The target is a DUF2325 domain-containing protein from Nitrospinota. Its binding site combines the N-terminal strand, a largely hydrophobic patch, and a helix end with its adjoining loop.

Target sequence: MLIVSVAIVGGLDRLRRSYEKKCQDMGYQGKVFTKRIPKLADRMTGVSGIVIFTGTVAHPMVAEATRVARMCGIPLERSHSSSVSALKRCLEGFSESEVNA

The starting design is a 79-residue minibinder: QEIHVPMNIAILYRRYERGELSAAELRRRGRRNARRVARRFRGAPAGASVLVEGRRYPAPEQAEEVARALEALVERLLQ

The two are predicted to dock like this:
């Protein structure tokens, strides 16, 4: 019933399906953006959360995702590591980052 | 249907559904996170908007309405 979408910005393209499956397993729809595309911001304005893999991301994508989070009031989590385990920790971290927001 | 809710609340509800978070913890942390979302929205640039359960709040001046809507959502999730 509750559909929750998460944008995943950066990471390794070869892990795209793994990121999507991890999100699905946790009850979310993962939208993965591993490279720059036109209208990236438009793809994220309705998501419930944004995860940025800072160690494997093009710099302009970070700026755009951060702006969307600010303009749309969307929670944002960052991780240097872009493993599937790191994604899981980011997704769990949204509840634990209430002080750091 | 798709119901938009900030991730910092959605994750708490999923944990509650799985028995990993008590109702009291969901209420306390959920309300705190609702206020955090509203606070972030209040500080957002002109033109910012927030979507809550399919309703769009198109101006940062509506941050109090957003907080109340999200707190009410947390209470509904506990029912």
């Amino acid at each position: 019933m509750l559909i929750v979408s998460v944008a995943i910005v950066g990471g390794l393209d070869r892990l795209r399906r793994s990121y999507e499956k991890k999100c699905q397993d946790m009850g979310y729809q993962g939208k993965v953006f591993t490279k720059r595309i036109p209208k990236l911001a438009d793809r994220m304005t309705g998501v419930s959360g944004i995860v940025i893999f800072t160690g494997t991301v093009a710099h302009p994508m970070v700026a755009e995702a951060t702006r969307v989070a600010r303009m749309c009031g969307i929670p944002l989590e960052r991780s240097h590591s872009s493993s599937v385990s790191a994604l899981k920790r980011c997704l769990e971290g949204f509840s634990e980052s209430e002080v750091n927001a | 249907q798709e119901i938009h809710v900030p991730m910092n609340i959605a994750i708490l509800y999923r944990r509650y559904e799985r028995g990993e978070l008590s109702a009291a913890e969901l209420r306390r942390r959920g309300r705190r996170n609702a206020r955090r979302v509203a606070r972030r929205f209040r500080g957002a640039p002109a033109g910012a908007s927030v979507l809550v359960e399919g309703r769009r709040y198109p101006a940062p001046e509506q941050a109090e309405e957003v907080a109340r809507a999200l707190e009410a959502l947390v209470e509904r999730l506990l029912q």

At the outset, the binder's first strand lies against target L2 and I3. Its first helix sets M7, A10 and I11 on the patch that includes target V4, Y28 and F94, while its loop from P45 to S49 meets target M71. All structures and effects on binding described here are computational predictions, not measurements. Each trial mutates the best design so far, called the reference, and mutation positions always refer to the binder.

Trial 1 mutates L to T at position 51, and the prediction flags the variant as probably tighter than the reference. Neither side chain makes a lasting target contact from this second-strand position, so the contacts do not explain the gain. Threonine is well suited to strands and may support the binder's fold. The mutation is kept.

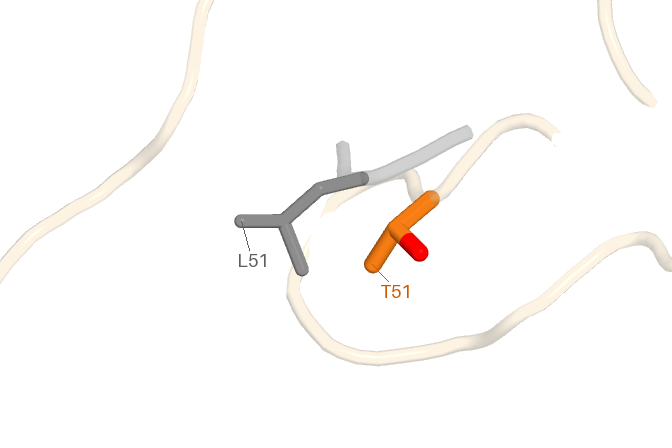
L to T at position 51, with the old side chain gray and the new one orange; target residues, blue in the close-ups, are too distant to appear here. In every panel, a dashed line is a polar contact in that particular model; the text follows the consensus of the predictions, so the two can differ.

Trial 2 changes N to Y at position 33. Swapped into the reference, this mutation boosts predicted binding. N33, in the second helix, only grazes target S95, and the tyrosine has no stable target partner, but the binder shifts its position. Binder Q1 gains a backbone hydrogen bond with target M1, and binder I3 pairs likewise with target M1 and I3. In exchange, binder P6 leaves target P75, and binder M7 gives up its packing on target V6 and its backbone bond with target S48. Better strand pairing plausibly outweighs these losses, although how the tyrosine promotes it is unclear. Y33 is carried forward.

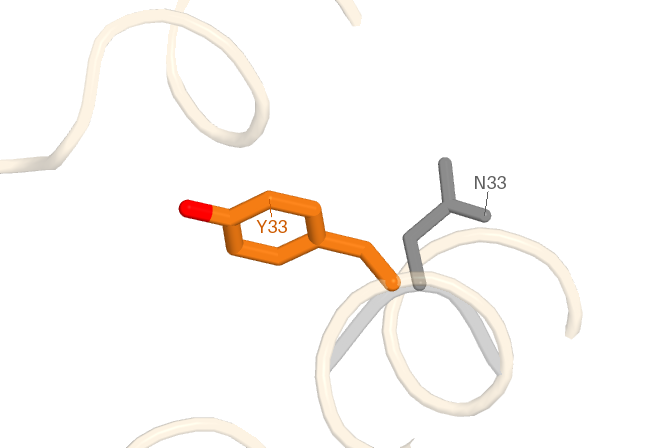
N to Y at position 33, with the old binder overlaid on the new pose and no target residue near enough to draw.

In trial 3, M to F at position 7 likely makes the binder much looser than the reference, as modelled. M7 reaches from the first helix to target V4, Y28, S48 and F94. With phenylalanine, the binder can no longer be placed reliably. Both residues are hydrophobic, which suggests a problem of shape: methionine can bend into a space that a rigid ring may not fit. M7 stays.

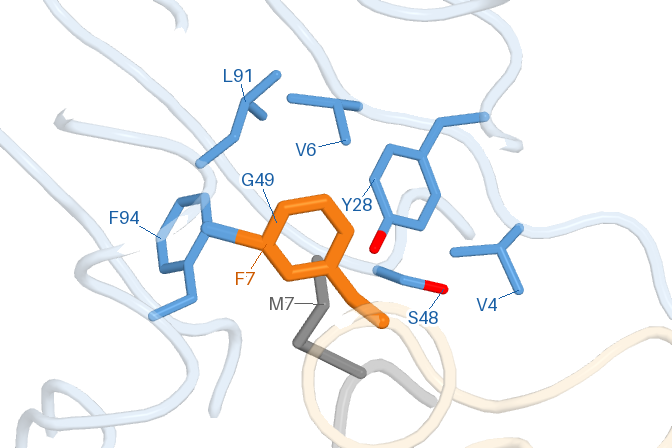
M to F at position 7, among target residues including V4, Y28, S48 and F94.

Trial 4 combines N to G at position 8 with A to V at position 48. Carrying both, the modelled complex appears far less stable than the reference. Binder N8 rests against target E98 and binder A48 against target M71, whereas the variant has no dependable bound arrangement. Glycine could weaken the first helix, or branched valine could crowd the loop, but the trial cannot separate these possibilities. Neither mutation is kept.

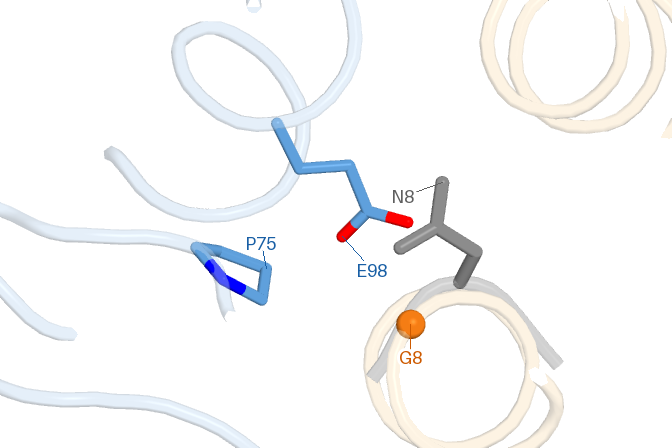
N to G at position 8, beside target P75 and E98.

Trial 5 pairs V to Q at position 37 with S to Q at position 49. Of the reference and the variant, the better predicted binder is the variant. In the second helix, V37 has no lasting target contact, while Q37 brushes target G73. In the loop, Q49 preserves the serine's backbone hydrogen bond with target M71, and its longer side chain reaches target T45. Binder R40 also settles against target G73. Broader coverage of this region may explain the gain, though neither mutation can be credited alone. Both enter the reference.

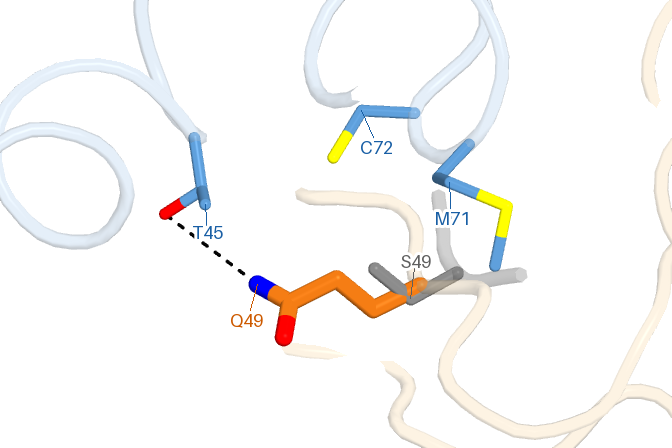
S to Q at position 49, with target T45, M71 and C72.

Trial 6 introduces Y to W at position 13 and R to G at position 32, a pair flagged in the prediction as probably looser than the reference. Either aromatic ring lies against target L2 from the first helix, and position 32 engages the target in neither design. Binder Q49, however, loses its packing on target T45. Glycine may make the second helix too flexible, or the larger ring may disturb the fit. Both mutations are dropped.

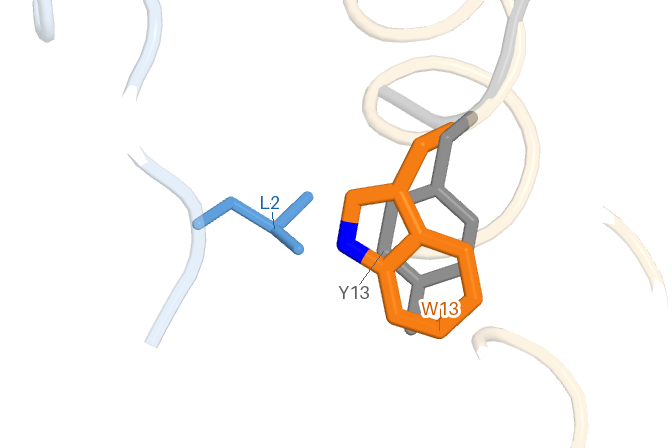
Y to W at position 13, next to target L2.

In trial 7, M to Y at position 7 is expected to make the binder far looser than the reference. The methionine now nestles among target V4, Y28, S48, P75 and F94, and tyrosine leaves no trustworthy model of the complex. Like phenylalanine, it probably fits this patch poorly, and its hydroxyl would need a partner if buried. M7 is retained.

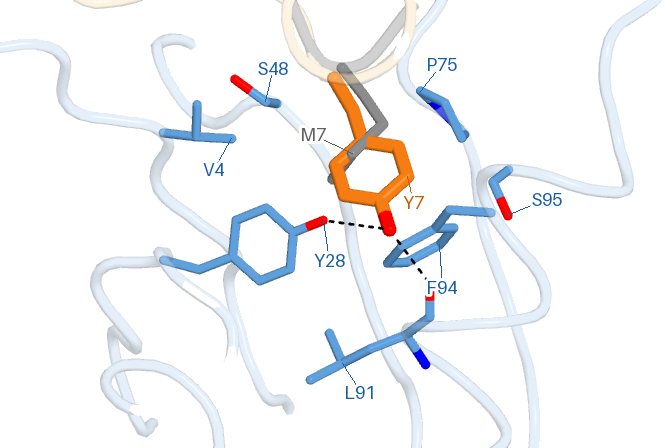
M to Y at position 7, with target residues including V4, Y28, P75 and F94.

Trial 8 mutates M to L at position 7. With leucine, the computed complex appears much less stable than the reference. The methionine's packing across the hydrophobic patch again gives way to an uncertain placement. Leucine is close to methionine in size, so bulk alone cannot account for all three replacements. The likelier requirement is a long, flexible, unbranched side chain, and the reference keeps it.

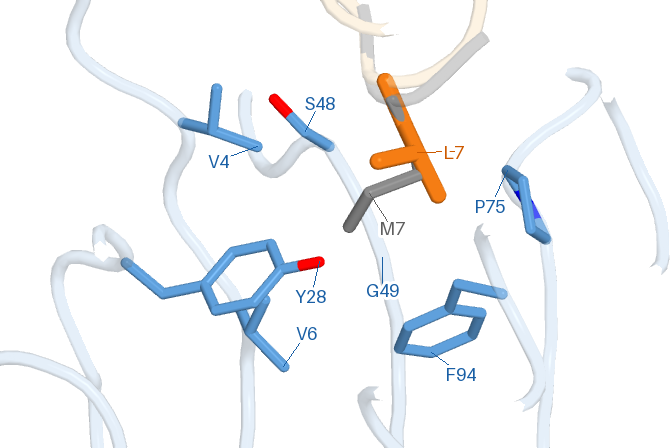
M to L at position 7, with target residues including V4, V6, Y28 and F94.

Trial 9 changes P to S at position 6. Between this variant and the reference, the prediction favors the reference by a wide margin. P6 makes only glancing contact with target S48, yet the serine variant finds no convincing binding mode. Proline restricts the backbone just where the first strand gives way to the first helix, so it may hold both elements in register with the target. P6 remains.

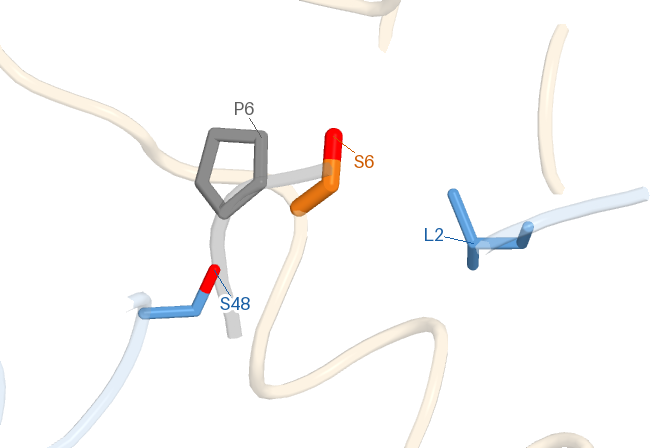
P to S at position 6, near target L2 and S48.

Trial 10, N to D at position 8, is flagged as probably indistinguishable from the reference in predicted binding. N8 lies against target E98 and hydrogen-bonds to it. The aspartate instead meets target V99, and binder I11 also loses contact with target E98. Repulsion between the acidic side chains could explain the rearrangement, but the hydrogen bond seems dispensable. The mutation is not adopted.

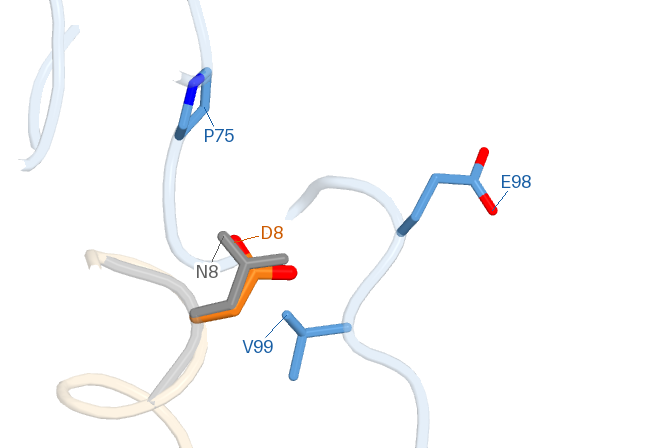
N to D at position 8, with target P75, E98 and V99.

Trial 11 swaps Q to R at position 49 into the reference, which impairs predicted binding. The glutamine's packing on target T45 and backbone bond with target M71 are replaced by marginal contacts with target T45 and C72. Binder A48 also leaves target M71. Binder Q37 gains a hydrogen bond to the backbone of target C72, and binder F41 packs against that residue, but these apparently do not compensate. The longer, charged side chain may unseat the loop. Q49 stays.

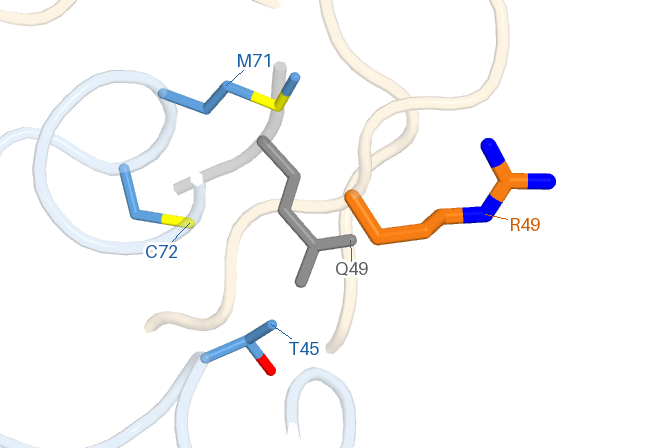
Q to R at position 49, with target T45, M71 and C72.

In trial 12, A to M at position 46 likely gives a looser binder than the reference, according to the prediction. The loop alanine skims target M71, while the methionine finds no lasting partner. Binder Q49 loses its hold on target T45 and M71, and binder N8 its hydrogen bond to target E98. New contacts join binder L12 to target E98, and binder Q37 and F41 to target C72. As in trial 11, these seem a poor exchange for a well-seated loop, and A46 is retained.

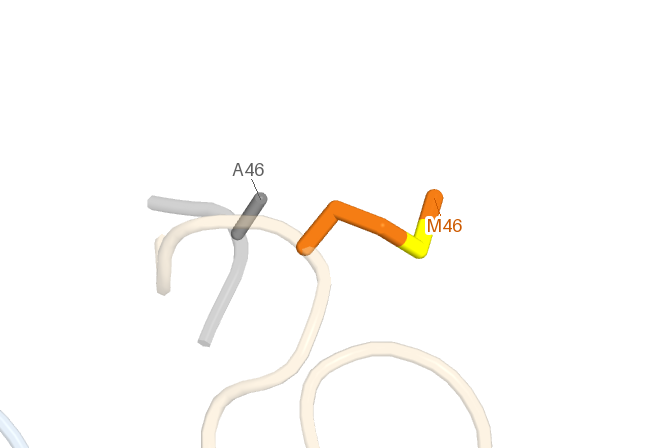
A to M at position 46, with no target residue close enough to show.

Trial 13 mutates P to W at position 45. Carrying it, the modelled complex appears far less stable than the reference. The proline sits against target M71, which the much larger tryptophan hardly reaches, and binder N8 loses both its hydrogen bond and its packing with target E98. Proline probably helps shape the loop as well as supplying a compact hydrophobic surface. The mutation is discarded.

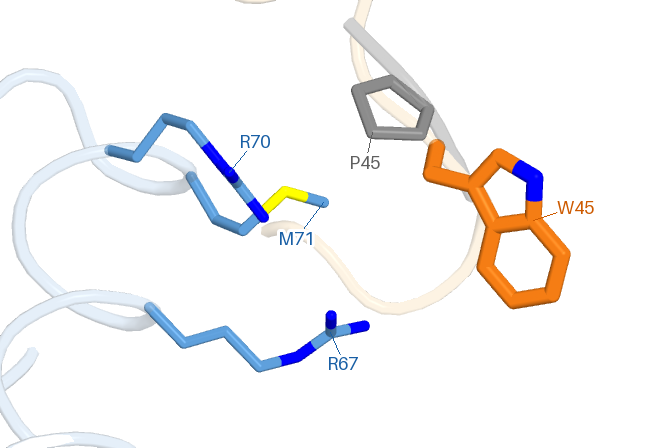
P to W at position 45, beside target R67, R70 and M71.

Trial 14 changes R to S at position 40. Of the two designs, the better predicted binder is the reference. From the second helix, R40 hydrogen-bonds to the backbone of target R70 and leans on target G73. Arginine is a long hydrogen-bond donor, suited to the exposed carbonyls at a helix end. Serine makes no persistent contact, presumably because it is too short. R40 is kept.

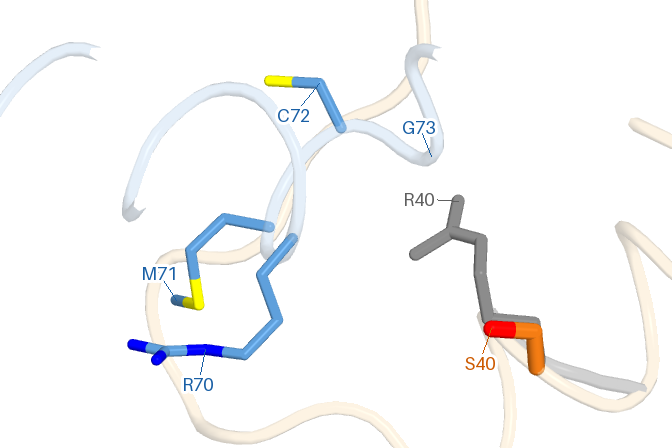
R to S at position 40, with target R70, M71, C72 and G73.

Trial 15 mutates A to Q at position 10. Swapped into the reference, this mutation severely impairs predicted binding. A10, in the first helix, rests its methyl group against target V4, whereas the glutamine variant cannot be positioned on the target with any certainty. A longer, polar side chain probably has too little room against this hydrophobic surface. A10 stays.

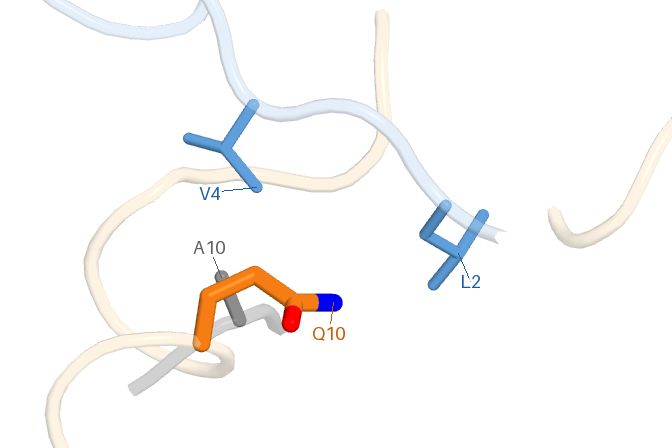
A to Q at position 10, next to target L2 and V4.

Trial 16 combines E to F at position 2 with R to T at position 40, and the computation flags the variant as probably looser than the reference. In the first strand, F2 keeps the glutamate's contact with target I3 and adds target M1. T40 loses the arginine's contacts with target R70 and G73, while binder Q49 and T51 part from target T45 and G46, respectively. Trial 14 suggests that removing arginine could suffice to explain the decline, but the effect of F2 alone is unknown. Neither mutation is carried forward.

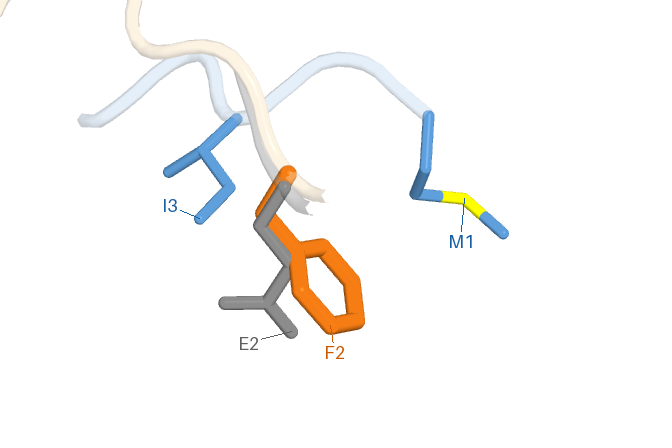
E to F at position 2, beside target M1 and I3.

The best design overall comes from trial 5 and is predicted to bind far better than the start. It carries L to T at position 51, N to Y at position 33, V to Q at position 37 and S to Q at position 49.

Final sequence: QEIHVPMNIAILYRRYERGELSAAELRRRGRRYARRQARRFRGAPAGAQVTVEGRRYPAPEQAEEVARALEALVERLLQ

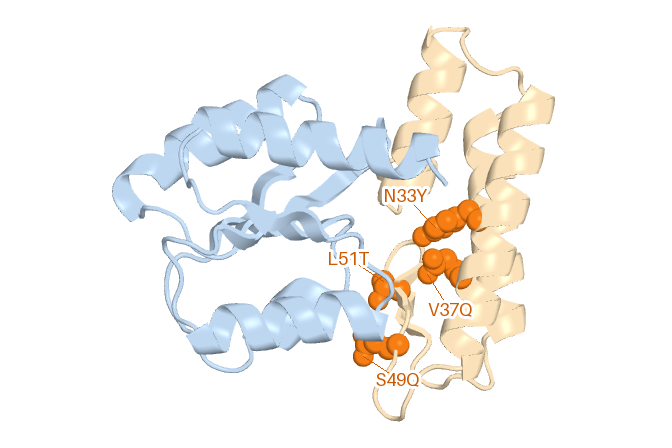
The whole final complex, with the target pale blue, the binder pale orange and the side chains that differ from the start as orange spheres.

Against this target, the predictions favor a binder whose Q1, I3 and V5 pair through the backbone with the target's N-terminal strand. They favor proline at binder position 6, flexible methionine at 7 on the hydrophobic patch, and small alanine at 10 against target V4. Around target M71, they prefer a binder loop with P45, a small residue at 46 and Q49, supported by the long reach of R40 to the target backbone. Binder Y33 and T51 help for less evident reasons, Q37 is tested only alongside Q49, and position 8 accepts asparagine or aspartate. The changes to avoid, as modelled, are rings or branching at 7, a longer polar side chain at 10, loss of either proline, short side chains at 40, bulk at 45 or 46, and arginine at 49.